Fitting a nanobody to the helices and loops of ribosomal protein bS16

A patch that mixes greasy side chains with positive charges asks two things of a binder: cover the hydrocarbon closely, and give nearby polar groups a partner or access to water. The target here, the bacterial small ribosomal subunit protein bS16, offers such a patch, with isoleucines, valines and a proline set among lysine, arginine and serine. The binder is a 125-residue nanobody. All structures and binding outcomes below are computed, not measured.

The target sequence: MLVKIRLMRIGSKKNPFYRIVATDSRSPRDGKFLEILGHYDPRKKPHHVEINTDRVKDWISKGAQPTVRVGRLISELN

The starting nanobody: QVQLVESGGGSVQAGGSLRLSCAASGKDLFFMTVGWFRQAPGKEREGVAALNALFNATYYADSVKGRFTVSLDNAKNTVYLQMNSLKPEDTALYYCAAGRLNRRRPLRPESYEYWGQGTQVTVSA

In silico complex, binder last:
Amino acid sequence: MLVKIRLMRIGSKKNPFYRIVATDSRSPRDGKFLEILGHYDPRKKPHHVEINTDRVKDWISKGAQPTVRVGRLISELN
Amino acid sequence: QVQLVESGGGSVQAGGSLRLSCAASGKDLFFMTVGWFRQAPGKEREGVAALNALFNATYYADSVKGRFTVSLDNAKNTVYLQMNSLKPEDTALYYCAAGRLNRRRPLRPESYEYWGQGTQVTVSA
């Protein structure tokens, strides 16, 4: 099973809000996920990002692969 | 604020090995790009190795590939540079650097915001 760490939109196209999730790479983008790892609210000023760093590290240690979008989100925080 | 403290420099004969350490405080290196740079007298600072732990990605200059290994001890928030088969041309002041996660230019010094003081490595023939 290949796990991705990706953004899952839970808002609308014009009013987006995201979960950061661990998910099976075979699952549909809006389908079931394995674990919620954080949230991203681009509607706030500044953009609100919350990441469970210990859970992210644990998934990465088990071979999970973050998407480019997740990488960009993290780079904007630092 | 990120503070980076290098250690492990010294003098060795050609063919020898050294391990450099860079302990960080202030930010979690796991979510940053971490790099090793070096500067010999009269030369520009050059990228040696870099690590993006989040993506399990490492990067090396051609001149050190196969001889040097970069790694992160997440529990200690410390990055290492294992240098094997050292050559006199590896003699330089070595710097640890950290910056925002960067997958495009990890060996460019312009990509890095925080720098250590440097540790001297001298390799004699």

Numbering runs sequentially along each chain, without an antibody scheme. At the start, the binder's CDR1 loop lays Phe30 and Phe31 against the target helix bearing Lys57 and Ile60, and Lys57 also pairs with the binder's Asp28 and framework Asn74. CDR2 covers the area around the target's Pro66, while CDR3 reaches its Ser75 and Asn78. This design is the current lead until a candidate beats it.

The first candidate is L54R/L101I. The binder's Leu54, in CDR2, rests on the target's Ile60, Pro66 and Ile74, and its Leu101, in CDR3, on Gly71 and Ser75. The L54R/L101I form is predicted to grip the target less tightly. Arg54 only grazes the surface, Ile101 finds no lasting contact, and the pose shifts. A charged group probably suits this greasy spot poorly, though either substitution could be responsible.

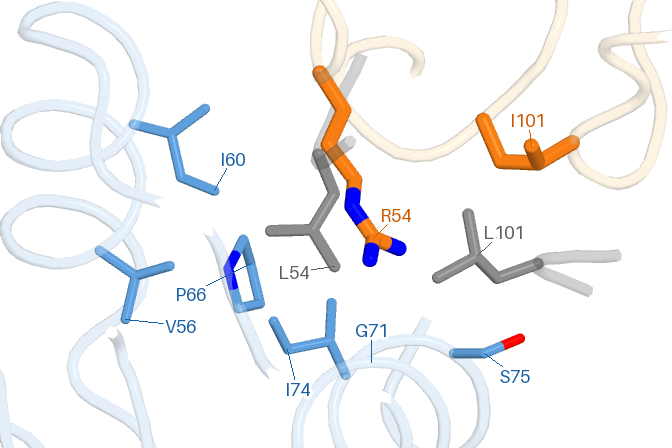
L54R/L101I near the target's Ile60, Pro66, Ile74 and Ser75, with old side chains gray, new ones orange and target residues blue. Only one of the repeated predictions is pictured each time, with dashes for its possible hydrogen bonds; the description keeps to bonds found in a majority of the models.

L54I/N56I changes the same leucine and CDR2's Asn56, which brushes the target's Ile60. With both present, the modelled hold loosens sharply. Ile54 keeps the leucine's partners and Ile56 settles against Ile60, but the binder's Arg100 loses the target's Asn78. The local contacts do not explain so large a drop.

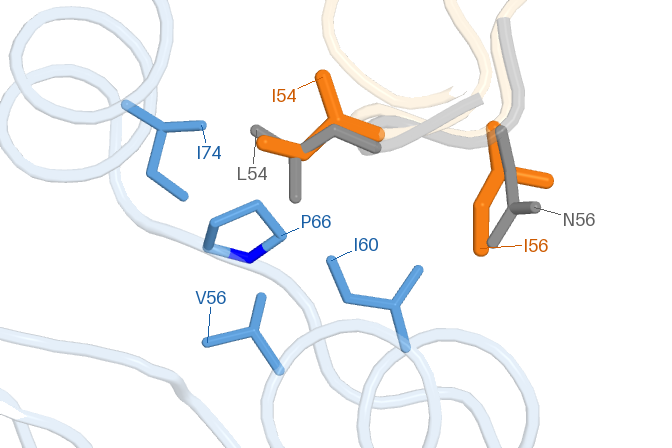
L54I/N56I with the target's Val56, Ile60, Pro66 and Ile74.

F30I/L54T/L101R alters both leucines along with Phe30, which lies on the target's Lys57 and Ile60. Think of it as a large downgrade to predicted binding. Ile30 keeps those partners and adds Ser61, but Thr54 and Arg101 hardly reach the target, and the binder's Asn74 lets go of Lys57. Thinner hydrophobic coverage is a plausible cause.

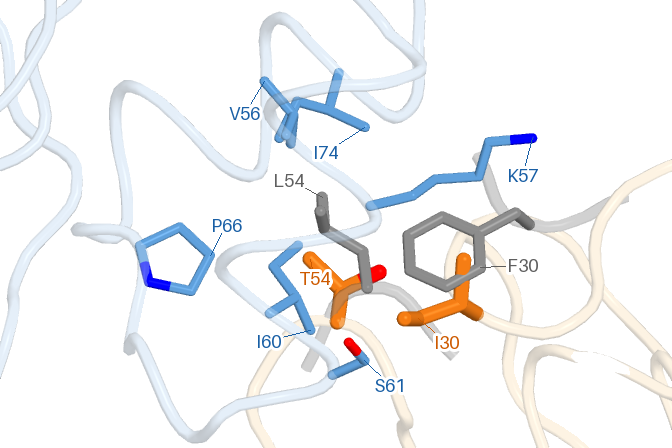
L54T and F30I beside the target's Lys57, Ile60, Ser61 and Pro66.

F30L/F31S/A53S replaces both CDR1 rings and Ala53, which skims the target's Ile60. Phe31 touches the target's Thr53, Val56, Lys57 and Ile74, and makes a backbone hydrogen bond to Asn78. The combination greatly weakens computed binding. No reliable pose emerges, perhaps because leucine and serine cannot fill the space of two rings.

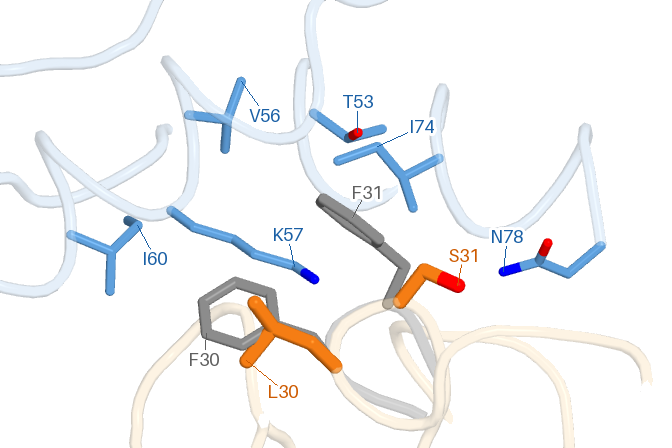
F31S and F30L, laid onto the earlier pose, by the target's Thr53, Lys57, Ile60 and Ile74.

F30W/R100S/R103T enlarges the ring over the target's Lys57 and Ile60 and removes two CDR3 arginines. Arg100 hydrogen-bonds to the backbone of the target's Asn78, while Arg103 grazes Val68. If these substitutions are made, binding is expected to be far poorer. The binder cannot be placed with confidence, so tryptophan's bulk and the missing arginines all remain suspects.

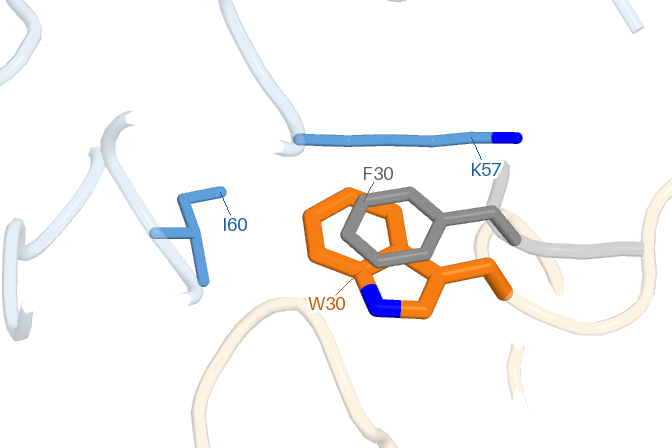
F30W next to the target's Lys57 and Ile60.

F30R/R100N again changes the ring on the target's Lys57 and the arginine on its Asn78. Following it, the modelled complex is much less stable. Its geometry is uncertain, but an arginine at 30 would bring positive charge close to Lys57, which may be unfavorable.

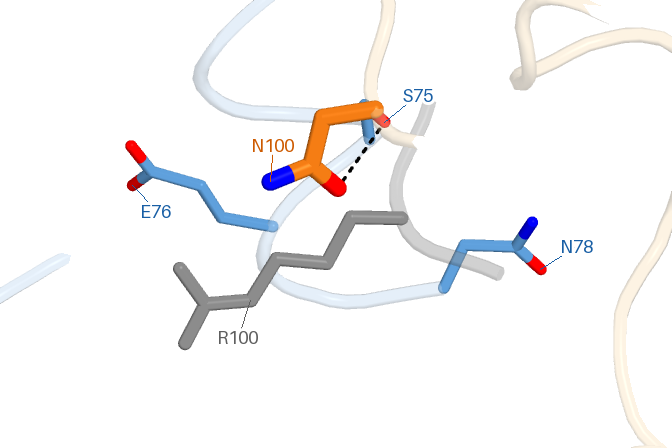
R100N near the target's Ser75, Glu76 and Asn78.

D28P/F30K/R103M replaces the binder's salt-bridge partner for Lys57, the neighboring ring and the arginine near the target's Val68. This form is predicted to grip far less tightly, and it has no dependable pose. Removing an acid and adding a base beside a target lysine plausibly turns attraction into repulsion.

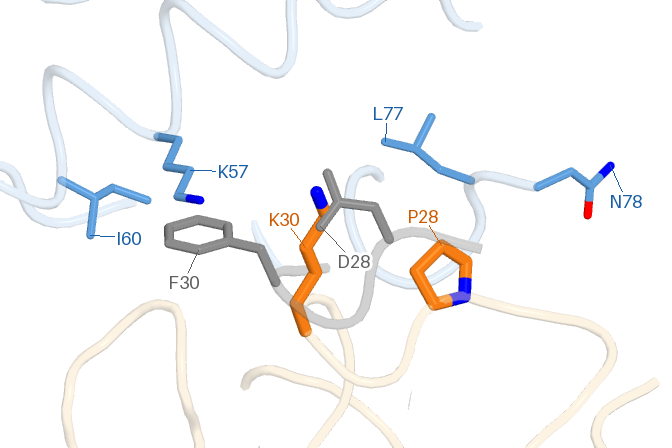
F30K and D28P with the target's Lys57, Ile60 and Asn78.

F30L/R100Y puts uncharged side chains at the positions facing the target's Lys57 and Ile60 and its Asn78. With this pair, the computed hold loosens drastically, leaving no trustworthy arrangement. Greasiness alone may not suffice at 30, although the loss of Arg100 clouds that inference.

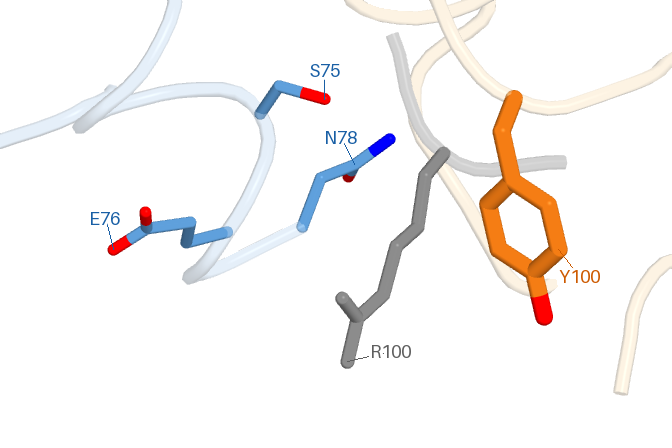
R100Y alongside the target's Ser75, Glu76 and Asn78.

K27L/F31D/N56V changes Phe31, which spans the target's Thr53 to Ile74, plus Lys27 and Asn56, which lightly touch its Asn78 and Ile60 respectively. It amounts to a major downgrade in predicted binding. The pose is unresolved, but burying an aspartate against the target's Val56 and Ile74 would probably be costly.

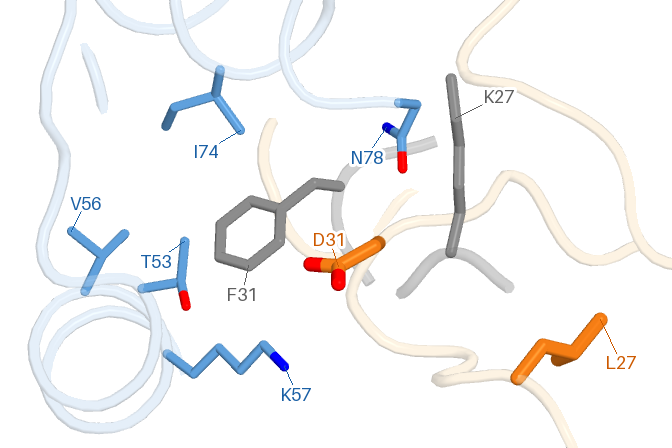
F31D and K27L near the target's Val56, Lys57, Ile74 and Asn78.

D28I/F30L/F55A replaces two partners of the target's Lys57 and CDR2's Phe55, which covers Pro66 and Gly71. The trio severely weakens modelled binding, and no convincing pose appears. Giving up a salt bridge and two rings likely leaves too little to anchor the binder.

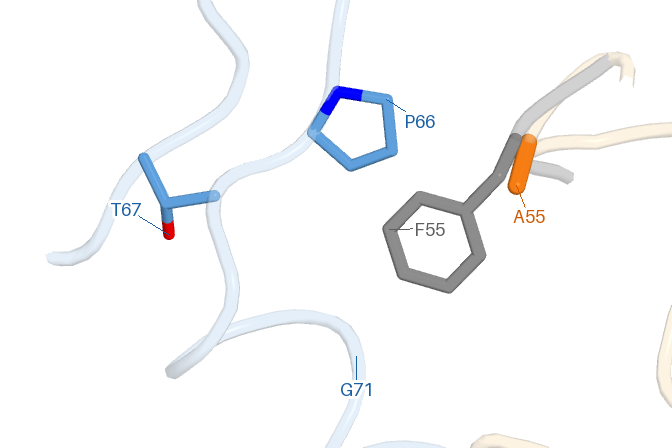
F55A, laid onto the earlier pose, by the target's Pro66, Thr67 and Gly71.

L54F/P106V changes the leucine on the target's Ile60, Pro66 and Ile74, and a CDR3 proline with no persistent contact. With these substitutions, binding is predicted to be better. Phe54 keeps those three partners and adds Val56 and Gly71, while the binder's Phe55 gains Val68. The broader ring probably fills the hydrophobic patch more fully, though Val106, still off the target, could act through loop shape. This candidate becomes the current lead.

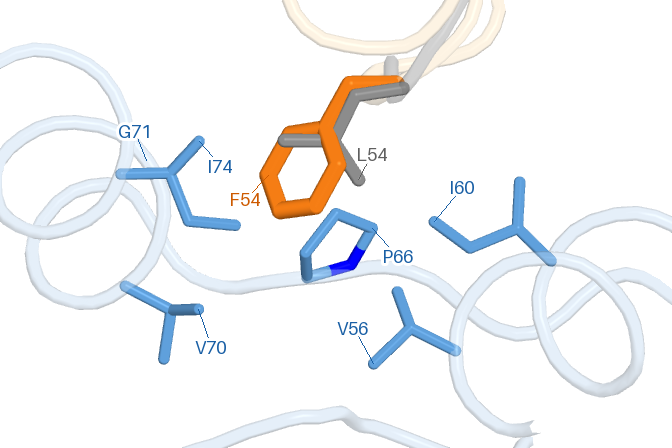
L54F among the target's Val56, Ile60, Pro66, Gly71 and Ile74.

L101V/N102D/R105D reworks CDR3. In the current lead, Leu101 touches the target's Gly71, Ile74 and Ser75, while Asn102 and Arg105 have no regular partner. Following the change, the computed complex is more stable. Val101 stays on Gly71 and makes a backbone hydrogen bond to Ser75. Asp102 lies against the target's Arg72 and also hydrogen-bonds to Ser75, while Asp105 stays clear. The new bonds and a more negative loop beside an arginine may both help. All three substitutions carry forward.

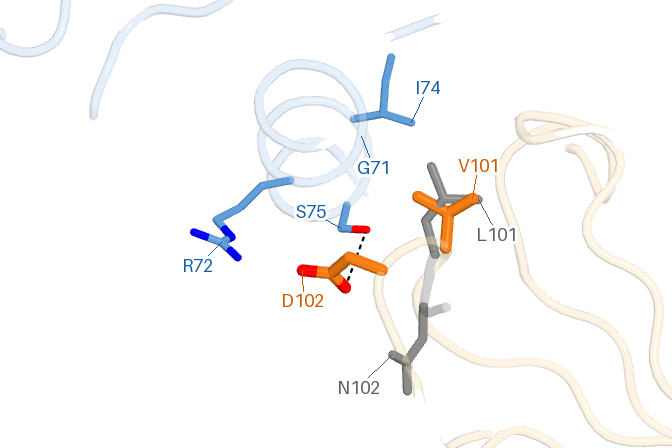
L101V and N102D with the target's Gly71, Arg72, Ile74 and Ser75.

N52K/F55Y/A57S turns to CDR2, where Phe55 now covers the target's Pro66, Thr67 and Val68, and Asn52 and Ala57 make no consistent contact. This form is predicted to grip more tightly. Tyr55 stays on Pro66 and hydrogen-bonds to the backbone of Thr67, although the binder's Phe54 loses Val70 and Gly71. Since Lys52 and Ser57 remain off the target, the added hydroxyl is the likeliest explanation, though it is not tested alone. This is now the current lead.

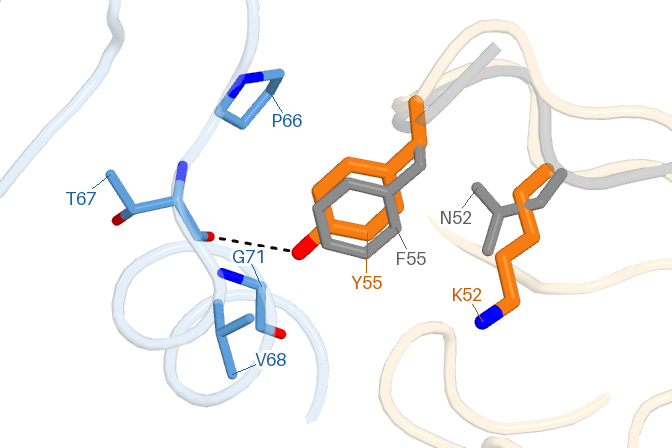
F55Y and N52K near the target's Pro66, Thr67 and Val68.

F54L/Y55F/D102K changes the two CDR2 rings around the target's Pro66 and reverses the charge beside its Arg72 and Ser75. With these in place, the modelled hold loosens greatly. Leu54 keeps the same partners, but Phe55 lacks the bond to Thr67, and both Lys102 and Val101 disengage. Repulsion from Arg72 could contribute.

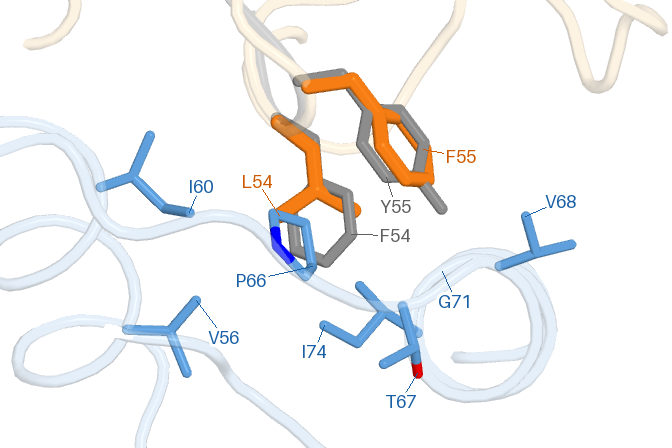
F54L and Y55F with the target's Ile60, Pro66, Thr67 and Ile74.

T33P/Y55F changes CDR1's Thr33, which has no stable contact, and the tyrosine bonded to the target's Thr67. Count it as a steep downgrade to predicted binding. Phe55 touches Pro66, Val68 and Gly71 without the hydrogen bond, and the binder's Arg100 and Val101 lose Ser75. Phenylalanine served at 55 in earlier leads, so a backbone distorted by Pro33 may share the blame.

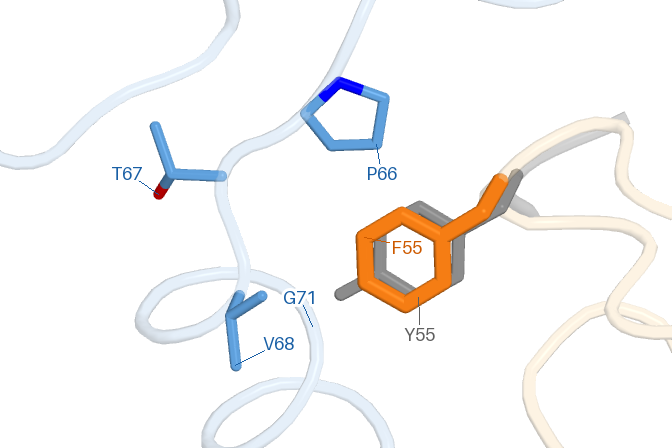
Y55F beside the target's Pro66, Thr67, Val68 and Gly71.

F31Y/Y55E/D102S alters all three loops: the ring on the target's Thr53, Lys57 and Ile74, the tyrosine at Pro66 and Thr67, and the aspartate at Arg72 and Ser75. It markedly weakens computed binding. No credible pose results, possibly because several anchors are disturbed at once.

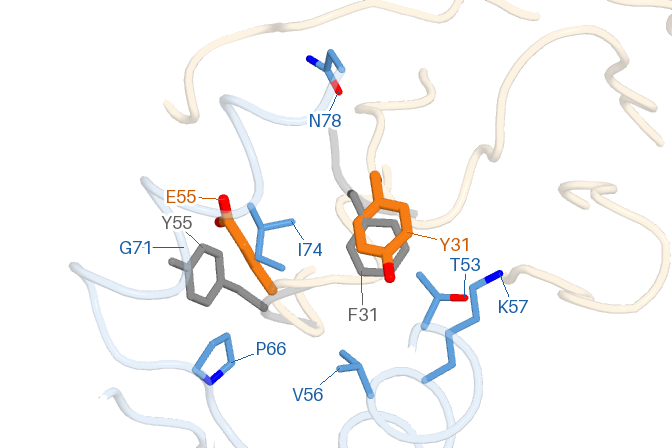
F31Y and Y55E near the target's Thr53, Lys57, Pro66 and Ile74.

The best design overall carries N52K/L54F/F55Y/A57S/L101V/N102D/R105D/P106V. It is predicted to bind far better than the start, with a confidently modelled interface.

Its sequence: QVQLVESGGGSVQAGGSLRLSCAASGKDLFFMTVGWFRQAPGKEREGVAALKAFYNSTYYADSVKGRFTVSLDNAKNTVYLQMNSLKPEDTALYYCAAGRVDRRDVLRPESYEYWGQGTQVTVSA

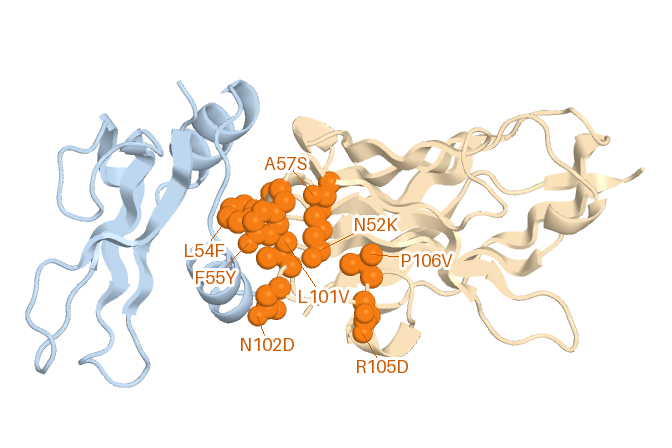
The whole final complex, with the target pale blue, the binder pale orange and side chains that differ from the start as orange spheres.

Substitutions always came in groups, so the preferences at single positions are inferences. The predictions favor phenylalanines at binder positions 30, 31 and 54, covering the target's Ile60, Ile74, Pro66 and the stem of Lys57. Around these they favor matched polar groups: Asp28 and Asn74 for the target's Lys57, Tyr55 for the Thr67 backbone, and Asp102 for Arg72 and Ser75, with a compact Val101 and Arg100 also meeting Ser75. They disfavor designs that replace either CDR1 ring, put a polar side chain at 54, strip the ring from 55, or bring positive charge to 30 or 102, where the target already has its own.